Substitutions in a minibinder against a biotin/lipoyl-binding protein

The starting design was a 64-residue minibinder that laid its strands and a helix against a biotin/lipoyl-binding protein from a Schekmanbacteria bacterium. All structures and effects on binding described here were computed, not measured.

Target sequence: MGYIAFHKDKEYKIDVKEVEGNKYLVELNGKKLEVDLVHSEHSLYSLIINGKSYEVNLTGRNGECSIHINGIHYSINVINEKKKAKIRRSSLEQAEGKQEIKSSMPGKVIKVLVKEGDEVNEGQGLLILEAMKMENEITSPKKGKVISIEVKEGETIEGDVKLLTIE

Starting binder: SNEYAFQLTKLDDGGYRLMGAARRKNKKSRATFVPDLYLDADADDDDIQFMYFAARILADELLN

Modelled complex:
């Protein structure tokens, strides 16, 4: 079973296989560990890793883990790779360098920050859309040129409409 | 300390679409949209809750 753990700004790839009831073979960033795990009660666990014993207090839900070991607190986020694989993201179709910028949400165009013909950089603001009670800045995914702008300031747009095209 | 807004929509094929936006709480900054996430119709409640968690992680990365 594959997982990705995040601690601060670092990512750890983890694979876990149950060998026997309380025994697991864990691969952490390519290094193999033998782990003996016993659930005591509620949030308390006893771990033995490479002959060393740890008493662990683990709380959290939905992948947010709060862990206490030897008086030290760790905040770790864990993503199950099987569940992540069920999640699809919209992928942008590339057609010879053209990229349509769309909004899935309905909203109101507050400001258009560029004009047709403008050169833009990756991450450069293109327009401001009010949606979900927030002013959302829509940015360019790449360096390119603004080919067309399909919306105007003050306009209310429906979801899943093209806003502009970058080439 | 970020702010999040998410909207789950059930699609015509029985699948799910999660849309979202996020911004830093302690700044007068503009929000960013979180990329749309999808689940197929066979997703259970745990899959859906995990999708919300994944969206928040993605949002935090975008705001960092």
């Amino acid at each position: 079973m594959g997982y990705i753990a995040f601690h601060k700004d670092k990512e750890y790839k983890i694979d876990v296989k149950e060998v026997e009831g309380n025994k697991y073979l864990v691969e952490l960033n390519g290094k193999k560990l033998e782990v003996d795990l016993v659930h005591s009660e509620h949030s308390l666990y006893s771990l033995i890793i490479n002959g060393k014993s740890y008493e662990v207090n683990l709380t959290g839900r939905n992948g947010e883990c709060s862990i206490h070991i030897n008086g030290i607190h760790y905040s770790i986020n864990v993503i199950n790779e099987k569940k992540k694989a069920k999640i699809r993201r919209s992928s942008l179709e590339q057609a010879e360098g053209k990229q349509e910028i769309k909004s899935s949400m309905p909203g109101k165009v507050i400001k258009v920050l560029v004009k047709e013909g403008d050169e833009v950089n990756e991450g450069q603001g293109l327009l401001i859309l009010e949606a979900m009670k927030m002013e959302n800045e829509i940015t360019s995914p790449k360096k390119g040129k603004v080919i067309s702008i399909e919306v105007k300031e003050g306009e209310t747009i429906e979801g899943d409409v093209k806003l502009l095209t970058i080439e | 300390s970020n702010e999040y807004a998410f909207q789950l929509t059930k699609l015509d094929d029985g699948g799910y679409r999660l849309m979202g936006a996020a911004r830093r709480k302690n700044k007068k900054s503009r929000a960013t949209f979180v990329p749309d996430l999808y689940l197929d119709a066979d997703a259970d409640d745990d899959d859906i809750q995990f999708m919300y968690f994944a969206a928040r992680i993605l949002a935090d990365e975008l705001l960092n």

The binder's third strand paired with the target backbone at E135 and E137 and set its own F33 into a largely hydrophobic patch. Its fourth strand ran along target K86 to S90, while its helix reached from target K83 across I79 to E64. Each variant was made from the best design so far, called the parent sequence, and compared with it.

Variant 1. A21→F was combined with D46→Q. Binder A21, on the second strand, had grazed target M132, M134 and N136, and D46, on the helix, had just reached target K83. Our calculations indicated that the pair strongly disfavored complex formation. No reliable pose emerged. A phenyl ring may have been too bulky at position 21, but neither substitution was tested alone.

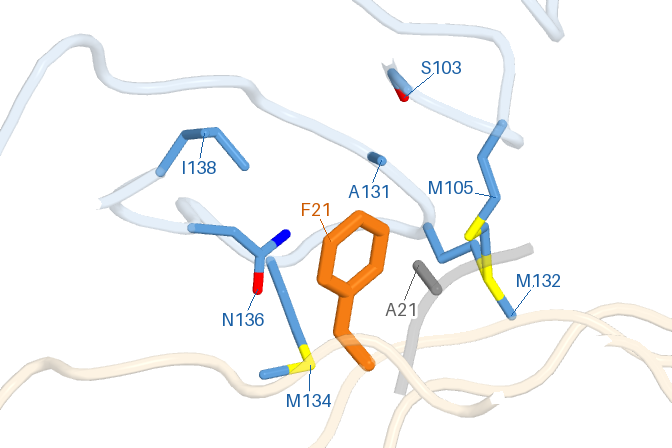
A21→F near target M132, M134 and N136, with the old side chain gray, the new one orange and target residues blue. Only one of the repeated predictions is pictured each time, with dashes for its possible hydrogen bonds; only those that persist from model to model count as bonds in the text.

Variant 2. Q7→N shortened a first-strand residue that had brushed target M132, and L37→A trimmed a fourth-strand leucine lying against target I87 and R89. Judged against the parent sequence, the predicted hold was far looser. The binder could not be placed with confidence, plausibly because alanine removed packing that seated the fourth strand.

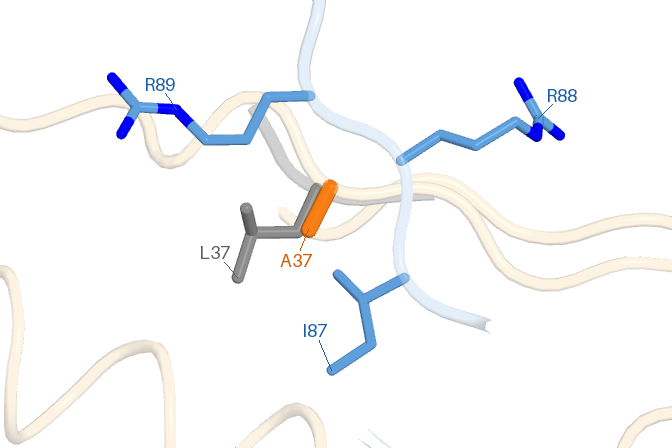
L37→A beside target I87, R88 and R89, with the variant laid onto the earlier design's pose.

Variant 3. M19→R and F33→H changed two strand residues. M19 had rested on target S104 and M105, and F33 on target M105, L129, A131, N136 and I138. As modeled, the pair appeared to impair binding severely, leaving no convincing complex. Polar side chains probably suited the surface around target M105 poorly.

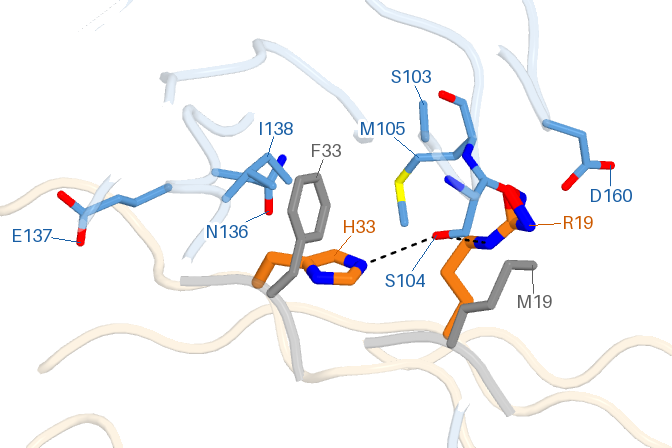
F33→H and M19→R, with target S104, M105, N136, I138 and D160.

Variant 4. R17→N replaced the second-strand arginine that bridged to target D160, and D44→N neutralized a loop residue at the fringe of target K83. Their computed effect was to reduce binding greatly. There was no dependable pose to inspect, though loss of the D160 charge pair was a reasonable suspect.

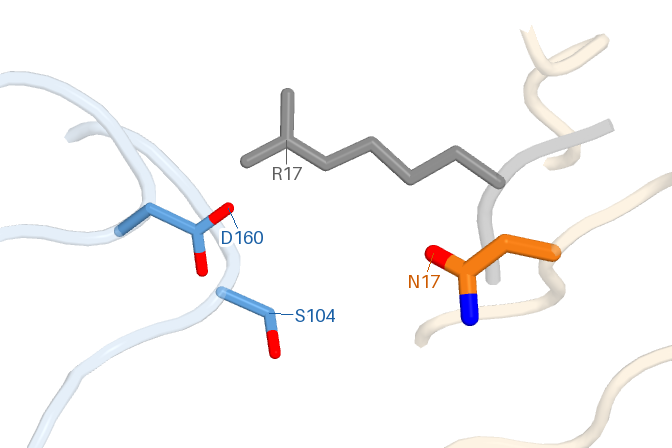
R17→N beside target S104 and D160.

Variant 5. D46→E and F53→Y both lay in the helix, where D46 had scarcely reached target K83 and F53 had covered target G63, E64, N77, V78 and I79. The calculations indicated that this favored complex formation, and both substitutions were carried forward. E46 formed a salt bridge with K83, while Y53 kept the ring's packing, added target N62 and hydrogen-bonded to the backbone of G63 and V78. The longer acid, the new hydroxyl or both could have been responsible.

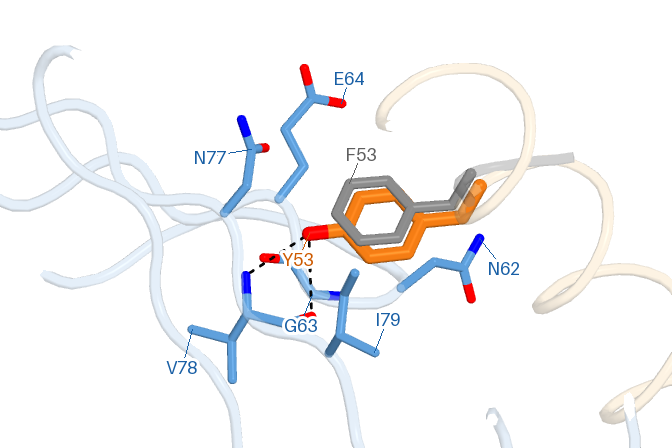
F53→Y among target N62, G63, E64, N77, V78 and I79.

Variant 6. L37→Y enlarged the residue resting on target I87 and R89, and D40→K reversed a loop charge that had paired with target R88. Against the new parent sequence, the predicted grip was much weaker. No trustworthy pose was found. Lysine would be expected to repel R88, and the tyrosine may also have fitted badly.

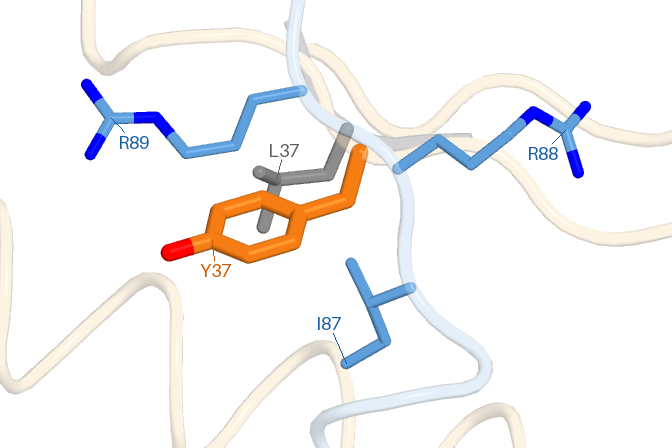
L37→Y near target I87, R88 and R89, with the variant superimposed on the earlier design's pose.

Variant 7. A31→P came with Y53→Q. Binder A31 had made the third strand's backbone bonds to target E135 and E137 and touched M134 and N136; Y53 had bonded to target G63 and V78. In the model, binding appeared badly impaired. P31 lost the E135 bond and the N136 contact, Q53 only skimmed its site, and binder R23 left target M134. Proline has no amide hydrogen to donate, so disrupted strand pairing was a likely cause.

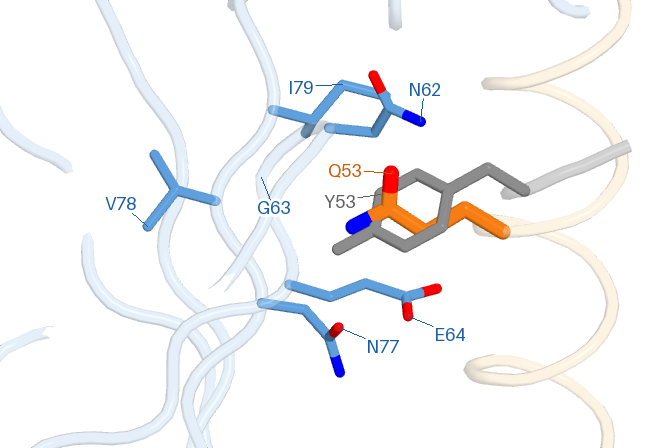
Y53→Q with target N62, G63, E64, N77, V78 and I79.

Variant 8. A31→T and F33→S altered both the backbone-pairing alanine and the ring seated among target M105, L129 and I138. The predicted result was a large reduction in binding, without a credible pose. Serine presumably left the hydrophobic patch uncovered, and the branched threonine may have crowded the paired strands.

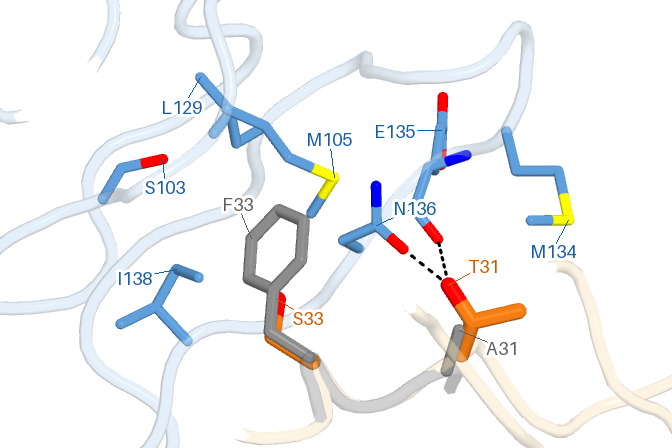
F33→S and A31→T, with target M105, L129, M134, E135, N136 and I138.

Variant 9. F33→V put a smaller hydrophobic residue in that patch, and R56→Y replaced the helix arginine paired with target E64. Our calculations indicated that these disfavored complex formation. V33 reached only target M105 and N136, Y56 found no stable partner, and binder Y53 lost its bonds to the target backbone. Thinner packing and the missing salt bridge could each have contributed.

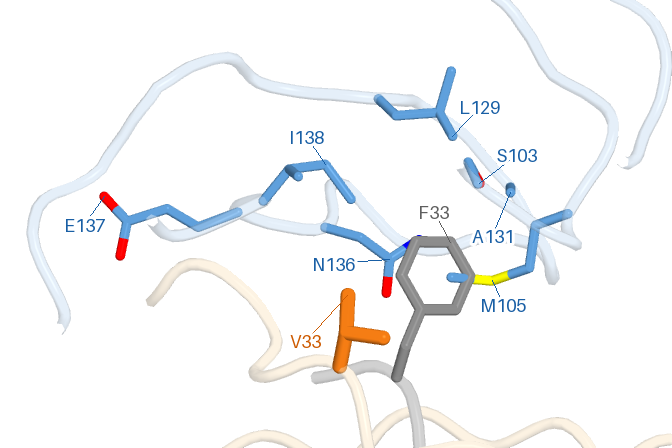
F33→V amid target M105, L129, A131, N136 and I138.

Variant 10. F50→A and Y53→Q removed two aromatic rings from the helix. F50 had lain against target I79, N80, K83, K84 and I87, and Y53 across the site around target G63 and V78. The predicted hold was firmer, and this variant became the parent sequence. A50 still touched I79 and K83, Q53 contacted G63 and I79 and bonded to the V78 backbone, and binder D44 gained a salt bridge to K83. Less bulk may have let the helix settle differently. Since Y53→Q also appeared in variant 7, that loss probably reflected the proline or the glutamine's different surroundings.

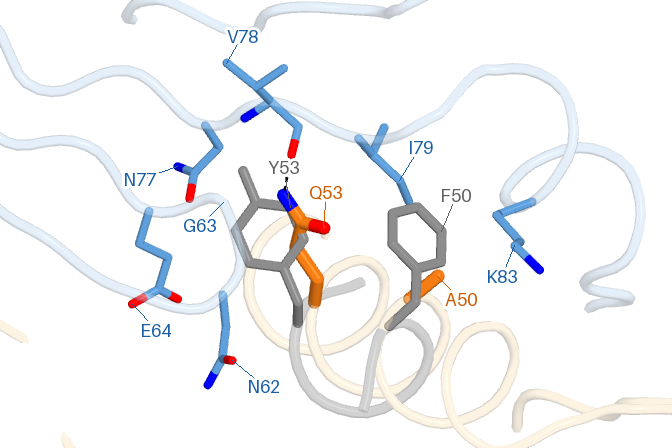
Y53→Q and F50→A, with target G63, V78, I79 and K83.

Variant 11. E46→D shortened the acid bridging to target K83, and L58→S replaced a helix leucine resting on target R89. When modeled, the pair appeared to impair binding greatly. Both new residues made only glancing contact with those partners. This fitted a need for glutamate's reach at position 46, although the lost leucine packing may have mattered as much.

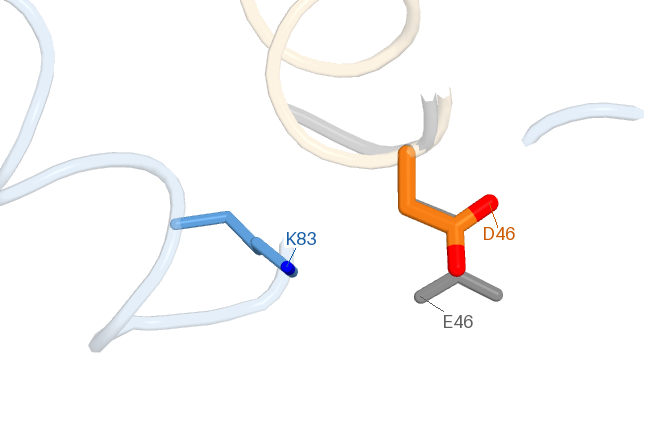
E46→D beside target K83, with the old binder laid onto the new pose.

Variant 12. M19→R, at the contact with target S104 and M105, was paired with N64→Y at the binder's C terminus, which had grazed target D9. Their effect was to reduce predicted binding. Y64 leaned on D9, and R19 gave up M105 while bonding to the S104 backbone and bridging to target D160. Meanwhile binder R17 lost D160, and binder D36 lost its bond to S104. The new arginine seemed to displace existing interactions more than add to them.

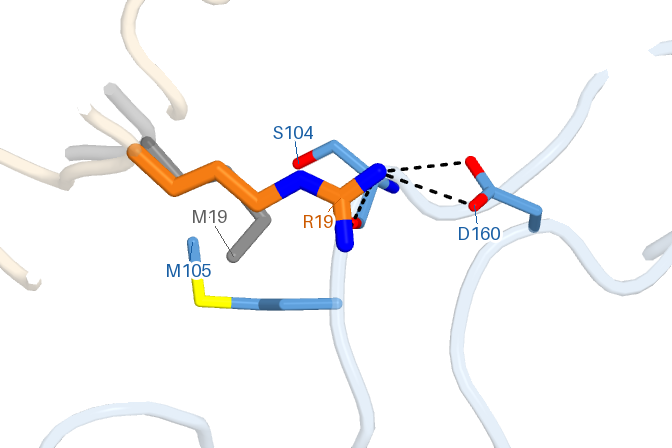
M19→R with target S104, M105 and D160.

Variant 13. R17→Q removed the charge paired with target D160, and A21→T enlarged a residue just within reach of target M105, M132, M134 and N136. The calculations indicated a roughly neutral effect on complex formation, so the parent sequence was kept. Q17 merely brushed target S104, but T21 nestled against M132 and M134 and hydrogen-bonded to N136, and binder R30 picked up target E137. These gains may have offset the lost bridge.

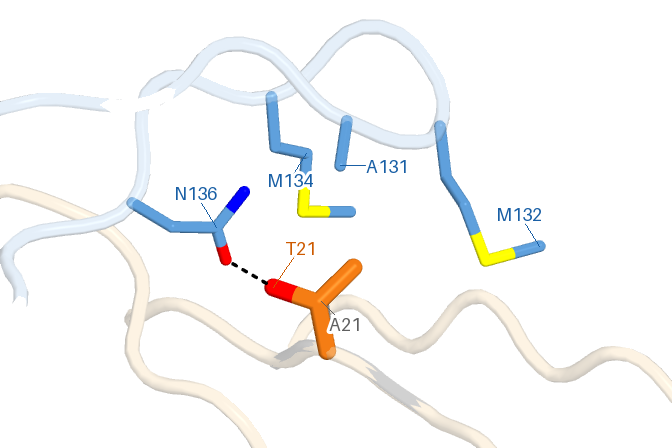
A21→T near target A131, M132, M134 and N136.

Variant 14. R30→S replaced a loop arginine that had touched target I128 and bridged to E135, and F33→Q replaced the ring in the hydrophobic patch. Compared with the parent sequence, the computed hold was looser. S30 touched only target E137, and binder R23 lost target M134. Q33 bonded to target S103 but no longer reached L129 or A131. The new hydrogen bond apparently could not repay the lost packing and charge pairing.

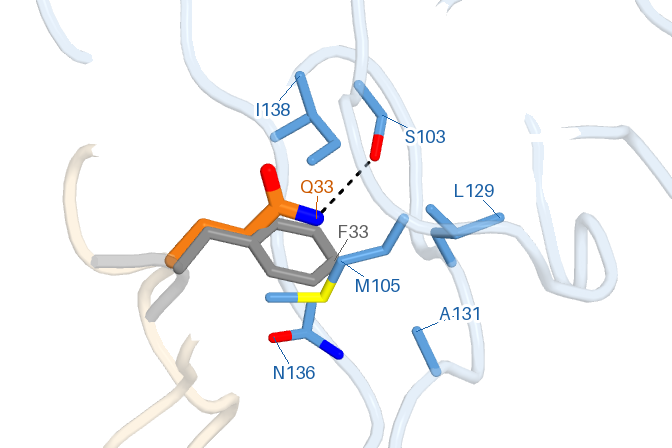
F33→Q with target S103, M105, L129, A131, N136 and I138.

Variant 15. D40→E and D47→E lengthened two acids, the first paired with target R88 and the second, on the helix, with target K83 and K86. Modeled binding appeared sharply impaired. E40 kept its bridge, while E47 kept the bridge to K86 but only packed against K83. The spacing of these charges may be exacting, though so small a change in contacts did not explain so large a loss.

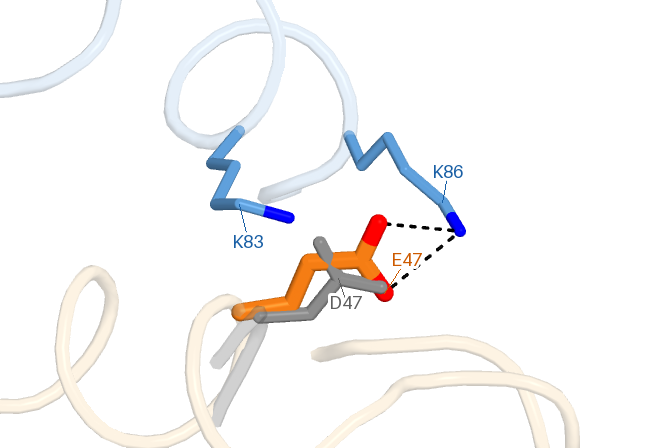
D47→E beside target K83 and K86.

Variant 16. R30→M and L58→M put methionines where arginine had met target I128 and E135 and leucine had met target R89. Relative to the parent sequence, they lowered predicted binding. M30 lay along target I128, E135 and E137 without a salt bridge, and M58 hardly reached R89. As in variant 14, the charge at position 30 may have counted, but it was not isolated.

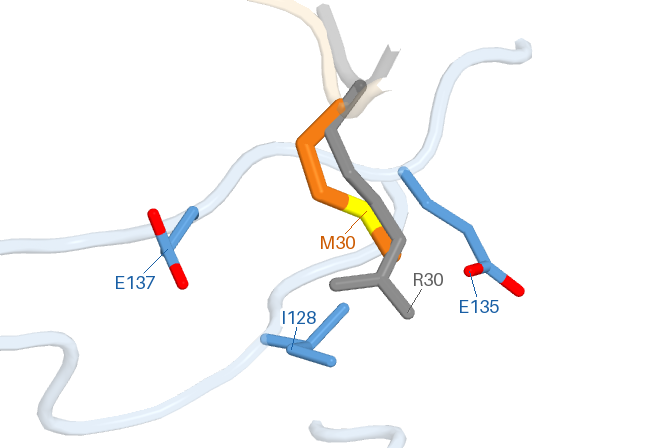
R30→M with target I128, E135 and E137.

Variant 17. A31→E changed the alanine paired with target E135 and E137, and I57→D changed a helix residue lying on target F6 and N77. Our calculations indicated that complex formation was strongly disfavored, and they gave no reliable pose. Glutamate probably brought unwelcome bulk and charge to an acidic strand, while aspartate was a poor partner for an aromatic ring.

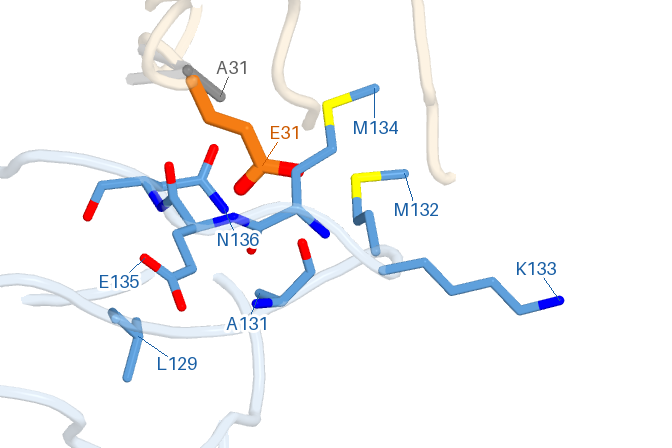
A31→E near target M134, E135 and N136, with the variant laid onto the earlier design's pose.

Variant 18. A31→I added bulk beside target M134 and N136, and F33→M put a flexible chain in place of the ring among target M105, L129 and I138. The predicted hold was far looser than that of the parent sequence. I31 kept its packing but lost the backbone bonds, and M33 reached only target M105 and N136. Binder R30 also lost target I128 and E135, and binder D36 its bond to target S104, suggesting that the third strand had shifted.

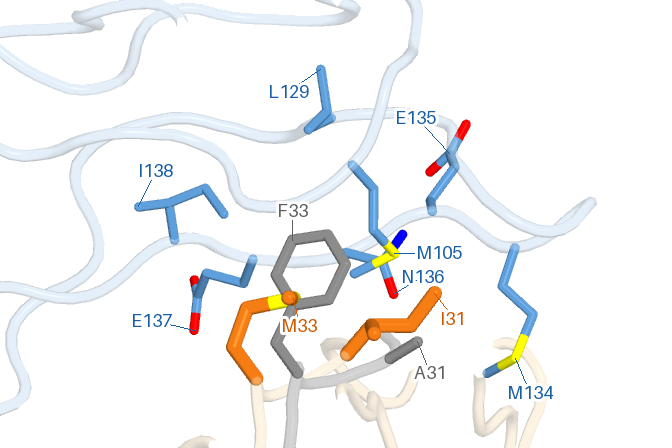
F33→M and A31→I, with target M105, L129, M134, E135, N136, E137 and I138.

The best design overall was variant 10, which carried D46→E, F50→A and F53→Q, the last by way of tyrosine. It was predicted to bind far better than the starting design, with a confidently modeled interface.

Final binder: SNEYAFQLTKLDDGGYRLMGAARRKNKKSRATFVPDLYLDADADDEDIQAMYQAARILADELLN

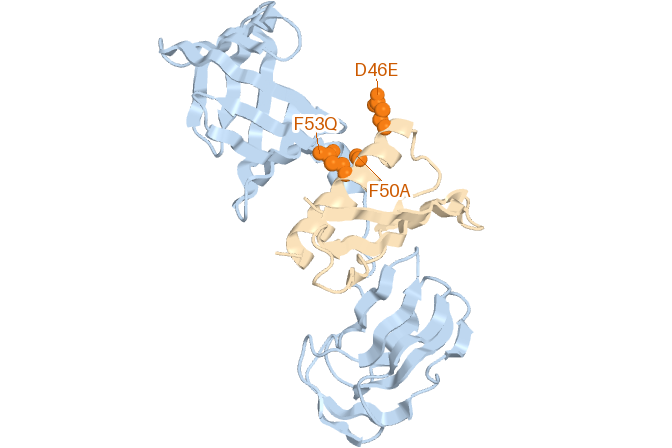
The final complex, with the target pale blue, the binder pale orange and the side chains that differ from the start as orange spheres.

Taken together, the predictions favored a binder that paired its backbone with target E135 and E137, with a small alanine at position 31 and phenylalanine at 33 filling the patch around target M105, L129 and I138. Every variant that changed either residue fared worse. They also favored keeping hydrophobic side chains at binder positions 19, 37, 57 and 58, although substitutions always came in pairs, so individual roles remained inferences.

Around target K83, K86 and R88, the models preferred acids of particular lengths: aspartate at binder positions 40, 44 and 47, and glutamate at 46. Binder R30 and R56 suited target E135 and E64, whereas R17 could be given up when T21 came with the change. The helix offered room for improvement, with alanine at 50 alongside a residue at 53 able to hydrogen-bond to the target backbone. The predictions argued against proline or bulk at 31, smaller or polar residues at 33, a positive charge facing target R88, and new contacts made at the expense of existing ones.